Designing a minibinder against a polymerase nucleotidyl transferase domain

How does a small helical protein hold on to a surface that is both oily and charged? That is the problem posed by this site on a polymerase nucleotidyl transferase domain-containing protein from Eubacteriales. Exposed nonpolar side chains lie among acids and lysines, so a binder must cover the former without stranding the latter away from water or a partner.

The target sequence, which may be one domain of the protein, is: MNKVEFINSLKNINGIVSVCRFGSYGTKEWIRDRSDIDLAVVVGPNVNFMDTINIEDEVNTLCIDFYKYDKIHLTFVHYSDFYNKFARIAVDSDEQYIVNDDLWFDFMHYVLKYARNNRNFEKTLKIDEQYSYFGGIIDESIL

The starting binder, 76 residues long, is: GLTPEEKREARREARILVFYVLKALAAENGIPDVDPLIREVSIRVNQIVAEDLPPERVSRISREHFAPFLAAKAAQ

Structure prediction before any mutation:
Amino acid sequence: MNKVEFINSLKNINGIVSVCRFGSYGTKEWIRDRSDIDLAVVVGPNVNFMDTINIEDEVNTLCIDFYKYDKIHLTFVHYSDFYNKFARIAVDSDEQYIVNDDLWFDFMHYVLKYARNNRNFEKTLKIDEQYSYFGGIIDESIL
Amino acid sequence: GLTPEEKREARREARILVFYVLKALAAENGIPDVDPLIREVSIRVNQIVAEDLPPERVSRISREHFAPFLAAKAAQ
Repeated sequence: MNKVEFINSLKNINGIVSVCRFGSYGTKEWIRDRSDIDLAVVVGPNVNFMDTINIEDEVNTLCIDFYKYDKIHLTFVHYSDFYNKFARIAVDSDEQYIVNDDLWFDFMHYVLKYARNNRNFEKTLKIDEQYSYFGGIIDESIL
Repeated sequence: GLTPEEKREARREARILVFYVLKALAAENGIPDVDPLIREVSIRVNQIVAEDLPPERVSRISREHFAPFLAAKAAQ
């Protein structure tokens, strides 16, 4: 499957805005047959969490065929999550497959506007406080 | 170990489990819509899923992590 066919196939899945590669793929740290290919999947404003569960297998199938690689790891990013680190990861990706150009352009605008506006110390502290509230997911010595 | 397909299915099931834990906690705390809540904690949800834990541990860890957050949210 070539790039054009991949994007056209993704258009048949309800609510996909873009698929953006991140992580180690394409670098010397990536090891074939051991490493995942990490993909951020930006979904539109009307795609709720259960909708992402329902489309996940179809997205995985397309990505496996496109990359010719079975270790695909999807991270879904909702359109309203423009303040989320994975939203910035998607916008900053050097390998982006844009399915809905209008929504993608607006999403990029919100993400970059948020990043610019949150150079203010107070807004940065709110983001840090949100992450600190949850801390590391598993800092349990029981693991 | 698990094949890539089995890992993807396990991660999908983990996402479902975390969703239902959050939905149960939201209901216990009188929060009617879980979707804005999930989006608020999405980074933590993704971290739990990425650990590739057994289902019973996914449920337990999710409840431990999110119960205080839900109680604090309900108190606001």

All structures and binding changes here are computed, and none is measured in the lab. Each design makes substitutions in the template, the best binder so far, and is compared with it.

1. Does Arg15→Val + Arg44→Gln damage the interface? Yes, predicted binding suffers greatly. In the template, Arg15 on the binder's first helix lies against the target's Phe49, Ile53 and Phe76, hydrogen-bonds to Thr52 and forms a salt bridge with Glu56. Arg44, on the second helix, touches target Phe134 and bonds to its backbone. Valine is short and nonpolar, and glutamine has no charge. The variant cannot be placed reliably on the target, and either substitution could be responsible.

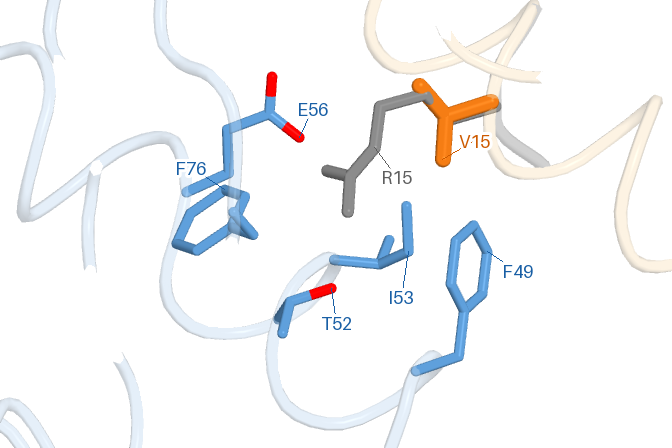
Arg15→Val, overlaid on the template's pose near target Phe49, Thr52, Ile53, Glu56 and Phe76, with the old side chain gray, the new one orange and target residues blue. In every panel, a dashed line is a polar contact in that particular model; some don't hold up in repeat predictions, and the text doesn't count them.

2. Is binding lower or higher after Pro4→Asp + Arg15→Gln? Much lower, by prediction, and again no dependable pose emerges. Binder Pro4, near the start of the first helix, rests against target Asp70 and Lys71, so an aspartate there would meet both a like and an opposite charge. Glutamine at 15 can still donate hydrogen bonds but cannot form a salt bridge with Glu56. Suspicion falls on position 15, though neither design isolates it.

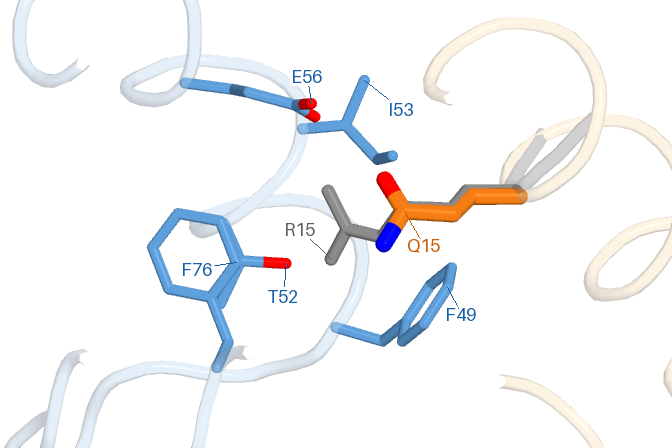
Arg15→Gln, overlaid on the template's pose beside target Phe49, Thr52, Ile53, Glu56 and Phe76.

3. Would the binder bind better or worse after Arg12→His + Arg44→Asn? Far worse, the prediction says, with no trustworthy placement. Arg12, on the first helix, lies along target Ile53 and Glu56 and hydrogen-bonds to the backbone of Ile53, while Arg44 reaches the backbone of Phe134. Both replacements are shorter and largely uncharged, so they may fall short of those partners. Their separate effects are unknown.

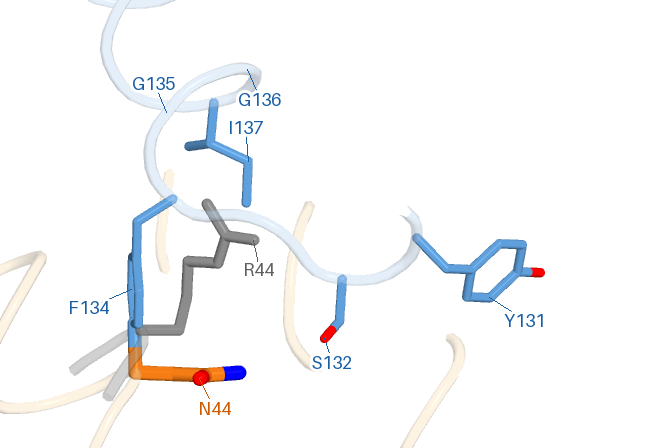
Arg44→Asn, with target Tyr131, Ser132 and Phe134 through Ile137.

4. Is Ile43→Glu positive, negative or null for affinity? Positive, as modelled, and it becomes the template. Isoleucine at this second-helix position touches target Asn84 and Tyr131. Glutamate keeps Asn84 and exchanges Tyr131 for Lys85, while the pose shifts and binder Asn46 meets target Phe86. An acid plausibly suits this polar spot beside a lysine, although no salt bridge is seen, and the shift itself may supply part of the gain.

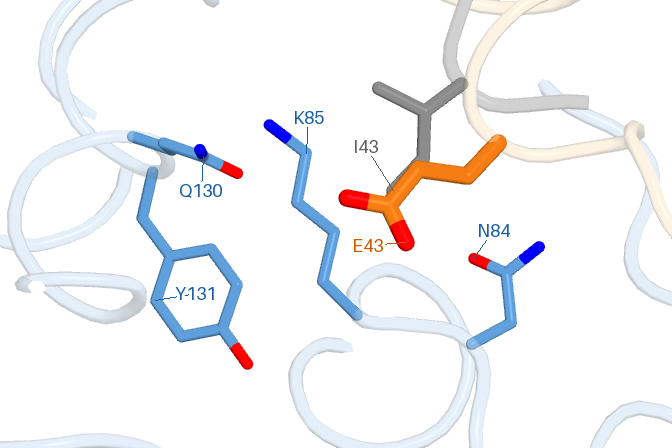
Ile43→Glu, with target Asn84, Lys85, Gln130 and Tyr131.

5. What does Arg15→Phe do to binding? It severely impairs predicted binding, leaving no credible pose. A ring might seem a natural partner for target Phe49, Ile53 and Phe76, but it can neither hydrogen-bond to Thr52 nor pair with Glu56. This substitution stands alone, so position 15 clearly matters. The likely reason is that arginine offers both a flexible hydrocarbon stem for the nonpolar residues and a charged tip for the polar ones.

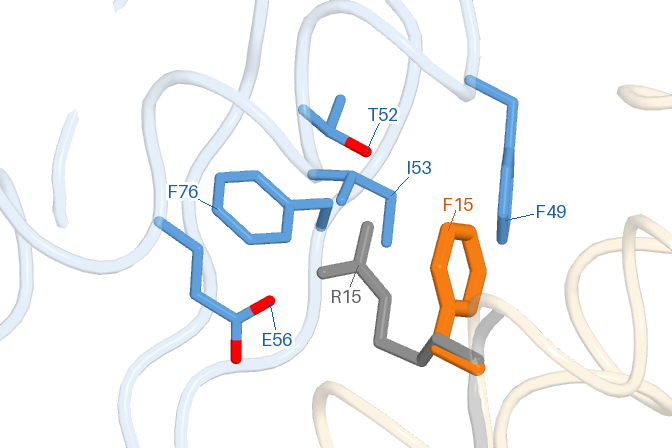
Arg15→Phe, overlaid on the template's pose among target Phe49, Thr52, Ile53, Glu56 and Phe76.

6. Does Asp35→Glu + Glu51→Ser harm the interface? No, it is predicted to benefit binding greatly, and both substitutions enter the template. At the near end of the second helix, Glu35 does what the aspartate did, touching target Asn48 and bonding to the backbone of Phe49. At the far end, Glu51 has no consistent partner, whereas Ser51 hydrogen-bonds to the backbone of target Ile138 and makes a backbone-to-backbone bond with Gly136. Binder Gln47 also gains contact with Tyr133. The small serine may let the target loop approach, but the pair shares the credit.

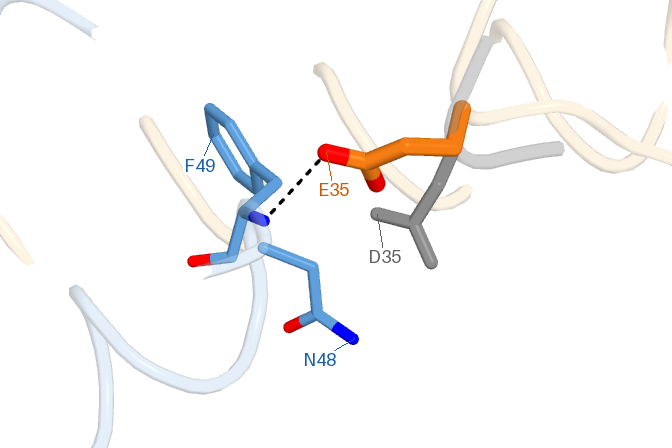
Asp35→Glu, with target Asn48 and Phe49.

7. Does binding fall or rise after Gln47→Glu + Asp52→His? It falls steeply in the prediction, and the binder's position becomes uncertain. Gln47, on the second helix, lies against target Tyr133 and Ile138. Asp52 sits in the following loop with no lasting target contact. Adding a charge at 47 could disturb those contacts, or losing the aspartate could unsettle the binder's own loop. This design cannot tell us which.

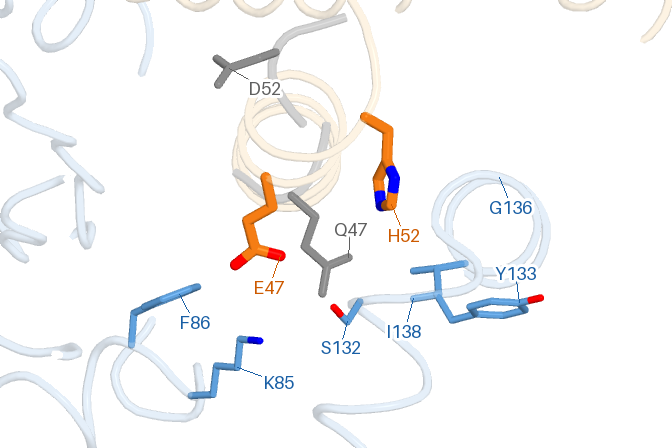
Gln47→Glu + Asp52→His, with target Lys85, Phe86, Ser132, Tyr133, Gly136 and Ile138.

8. Would binding be better or worse with Arg8→Leu + Ala50→Ile? Much worse, as computed. Arg8, on the first helix, touches target Asn60 and hydrogen-bonds to the backbone of Asp70. Leucine touches Glu56 and Asn60 but cannot make that bond. On the second helix, the bulkier Ile50 trades alanine's contact with Gly136 for His73, Tyr131 and Ile138. The pose shifts: binder Lys7 pairs with target Asp36 and Arg12 with Glu56 and Asp57, but Arg12 loses its bond to Ile53 and Pro4 leaves Lys71. New salt bridges evidently need not mean a better fit.

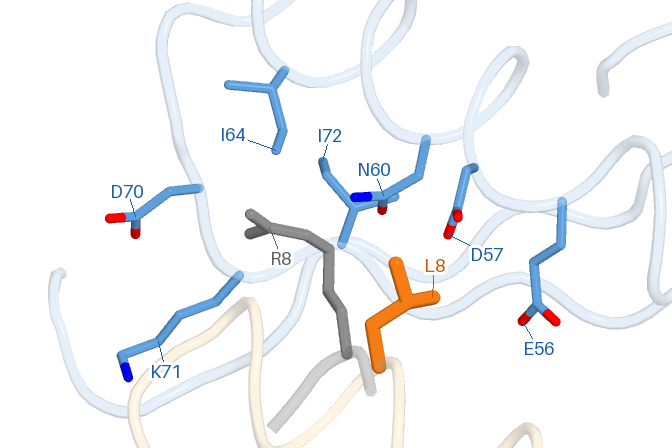
Arg8→Leu, with target Glu56, Asp57, Asn60, Ile64, Asp70, Lys71 and Ile72.

9. How does Gln47→Glu + Ser59→Glu rate for affinity: positive, negative or null? Positive, by prediction, and both are carried into the template. Residue 47 leaves target Tyr133 and Ile138 to lie against Lys85 and form a salt bridge with it. Residue 59, on the third helix, has no regular target contact before or after. The new charge pair is the likelier cause, though it is not isolated. Since Glu47 is acceptable here, the loss in design 7 probably involves His52.

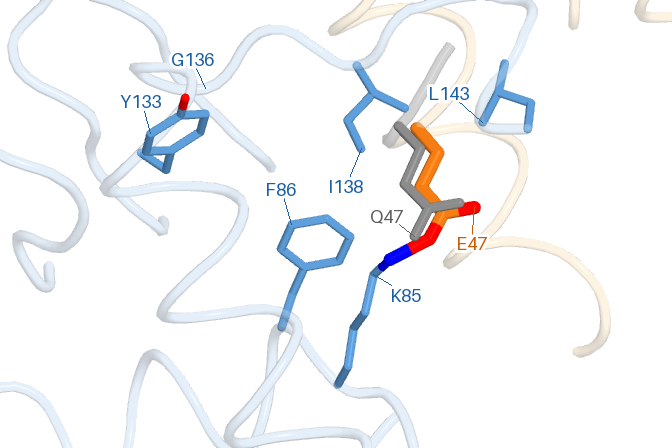
Gln47→Glu, with target Lys85, Phe86, Tyr133, Gly136, Ile138 and Leu143.

10. And what of Arg12→Lys? It has essentially no predicted effect, so the template keeps arginine. Lysine still lies along target Ile53 and Glu56, and replaces the hydrogen bond to the Ile53 backbone with a salt bridge to Asp57. Either long, positive side chain seems to suit this acidic stretch of target helix.

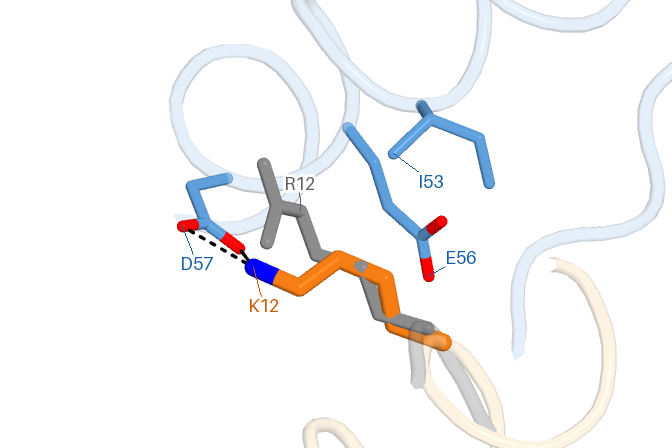
Arg12→Lys, with target Ile53, Glu56 and Asp57.

11. Does Glu47→Pro damage the interface? Yes, modelled binding suffers. Proline gives up the salt bridge with target Lys85 and finds no stable contact instead. Neighboring binder Asn46 also loses its contact with Thr75 and its hydrogen bond to the backbone of Phe76. Proline lacks the backbone hydrogen that a helix relies on, so local distortion may add to the cost of the missing charge.

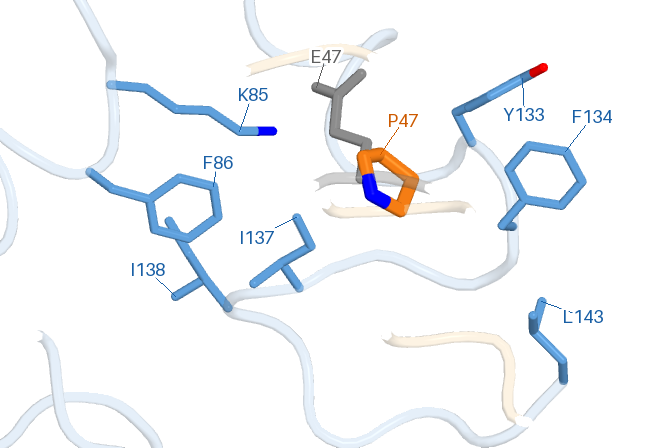
Glu47→Pro, with target Lys85, Phe86, Tyr133, Phe134, Ile137, Ile138 and Leu143.

12. Is binding lower or higher after Glu43→Tyr? Far lower, in the model. By now Glu43 nestles against target Asn84, Lys85 and Phe86 and hydrogen-bonds to the backbone of Lys85. Tyrosine only grazes Asn84 and Phe86. The pose shifts, binder Asn46 loses its bond to Phe76, and Glu47 no longer lies against Lys85. A new bond from binder Arg57 to the backbone of Ser141 does not compensate. As with isoleucine earlier, a largely nonpolar side chain appears less suited here than a flexible acid.

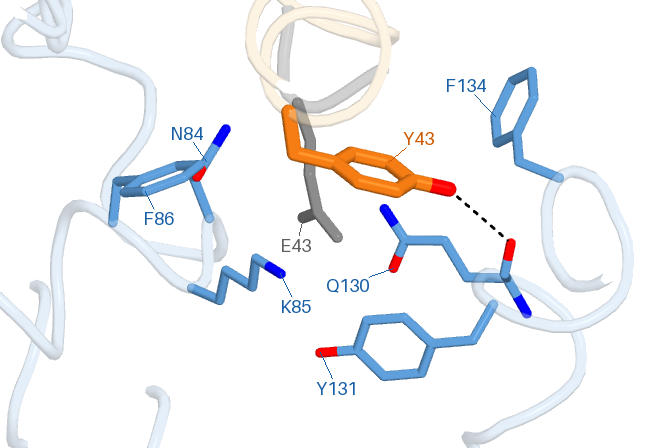
Glu43→Tyr, with target Asn84, Lys85, Phe86, Gln130, Tyr131 and Phe134.

13. Would the binder do better or worse with Pro4→Ala + Arg12→Lys? Neither: predicted binding is similar, and the template stays. Alanine touches target Asp70 and Lys71 just as proline does, and Lys12 again swaps the Ile53 backbone bond for a salt bridge with Asp57. Because Lys12 alone is neutral, the proline ring at position 4 appears dispensable.

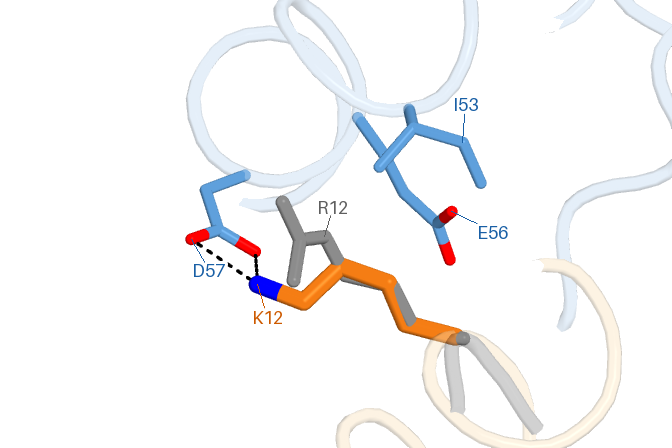
Arg12→Lys, with target Ile53, Glu56 and Asp57.

14. Is Arg15→His + Asn46→Lys positive, negative or null for affinity? Strongly negative, by computation, with no reliable arrangement of the complex. Histidine lacks the reach and steady charge with which Arg15 engages target Glu56. Asn46 touches Thr75 and Phe86 and bonds to the backbone of Phe76, a snug setting that may not accept a long lysine. The earlier losses at 15 could explain this result, so Lys46 cannot be judged separately.

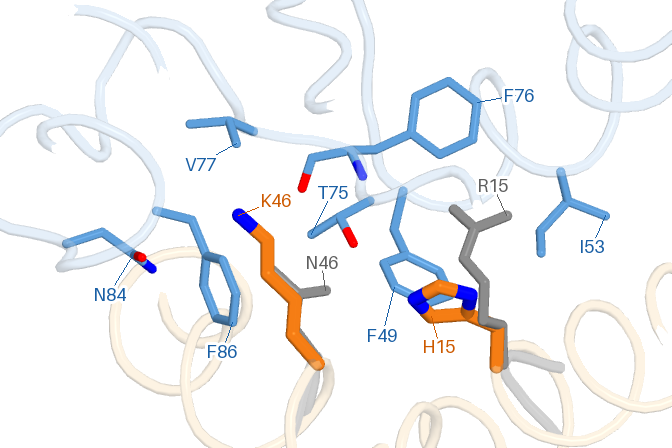
Arg15→His + Asn46→Lys, overlaid on the template's pose with target Phe49, Ile53, Thr75, Phe76, Val77, Asn84 and Phe86.

15. What does Arg11→Ser mean for binding? A large predicted loss. From the first helix, Arg11 forms a salt bridge with target Asp36 and leans on His73. Serine, presumably too short, holds neither. Elsewhere, binder Glu47 stops lying against Lys85, and Glu9 moves away from the like-charged Asp57. Any relief from that repulsion is apparently outweighed by what is lost.

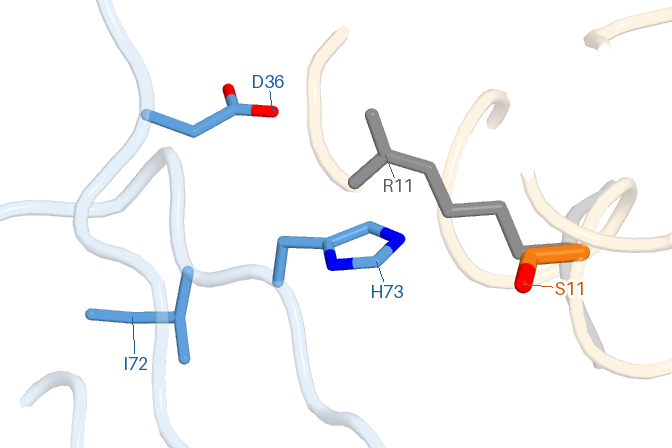
Arg11→Ser, with target Asp36, Ile72 and His73.

16. Does Glu47→Asp + Arg57→His weaken the interface? No, predicted binding holds about level, and the template is unchanged. Aspartate no longer lies against target Lys85 but keeps the salt bridge. On the third helix, His57 gives up arginine's salt bridge with Glu140 and makes no persistent contact. Unless the two effects cancel, charge matters more than length at 47, and the Glu140 pairing adds little.

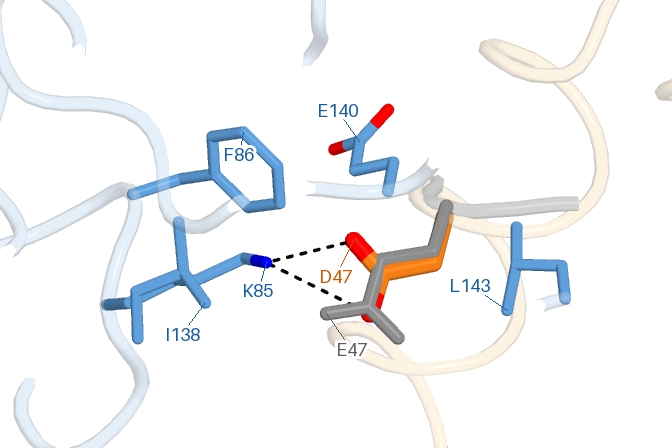
Glu47→Asp + its target neighbors Lys85, Phe86, Ile138, Glu140 and Leu143.

The best design overall is design 9, which carries Asp35→Glu + Ile43→Glu + Gln47→Glu + Glu51→Ser + Ser59→Glu. It is predicted to bind far better than the starting binder, with a confidently modelled interface.

Its sequence is: GLTPEEKREARREARILVFYVLKALAAENGIPDVEPLIREVSERVNEIVASDLPPERVERISREHFAPFLAAKAAQ

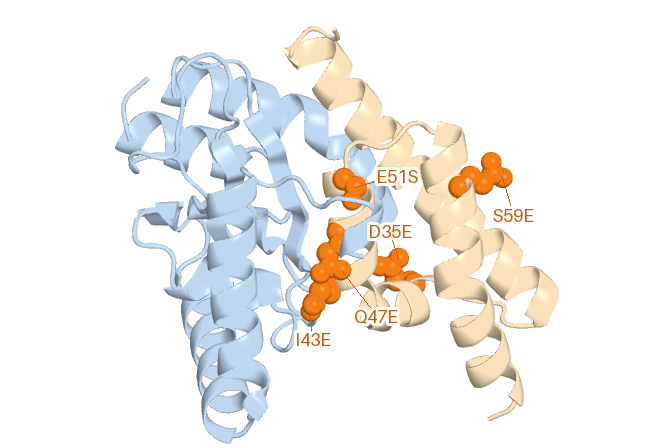
The final complex, with the target pale blue, the binder pale orange and the side chains that differ from the start shown as orange spheres.

What does this target want? On the binder's first helix, the predictions favor long, positive side chains: Arg15 spanning the target's nonpolar patch to Glu56, Arg11 reaching Asp36, and arginine or lysine at 12. Arg8 is worth keeping, though it is never changed alone, and position 4 accepts proline or alanine. Binder Ile16, Phe19, Ile38 and Val45, none of them varied, cover target Phe49, Met50 and Ile53.

On the second helix, the predictions favor glutamate at 43 and either acid at 47, both facing target Lys85, with Asn46 bonded to the Phe76 backbone. Glu35 and Ser51 help as a pair, although Ser51's contacts do not persist in the final model. The predictions argue against replacing Arg15, shortening Arg11 to serine, or putting tyrosine at 43 or proline at 47. Substitutions at 44, 46, 50 and 52 deserve caution, since they appear only in pairs that lower predicted binding.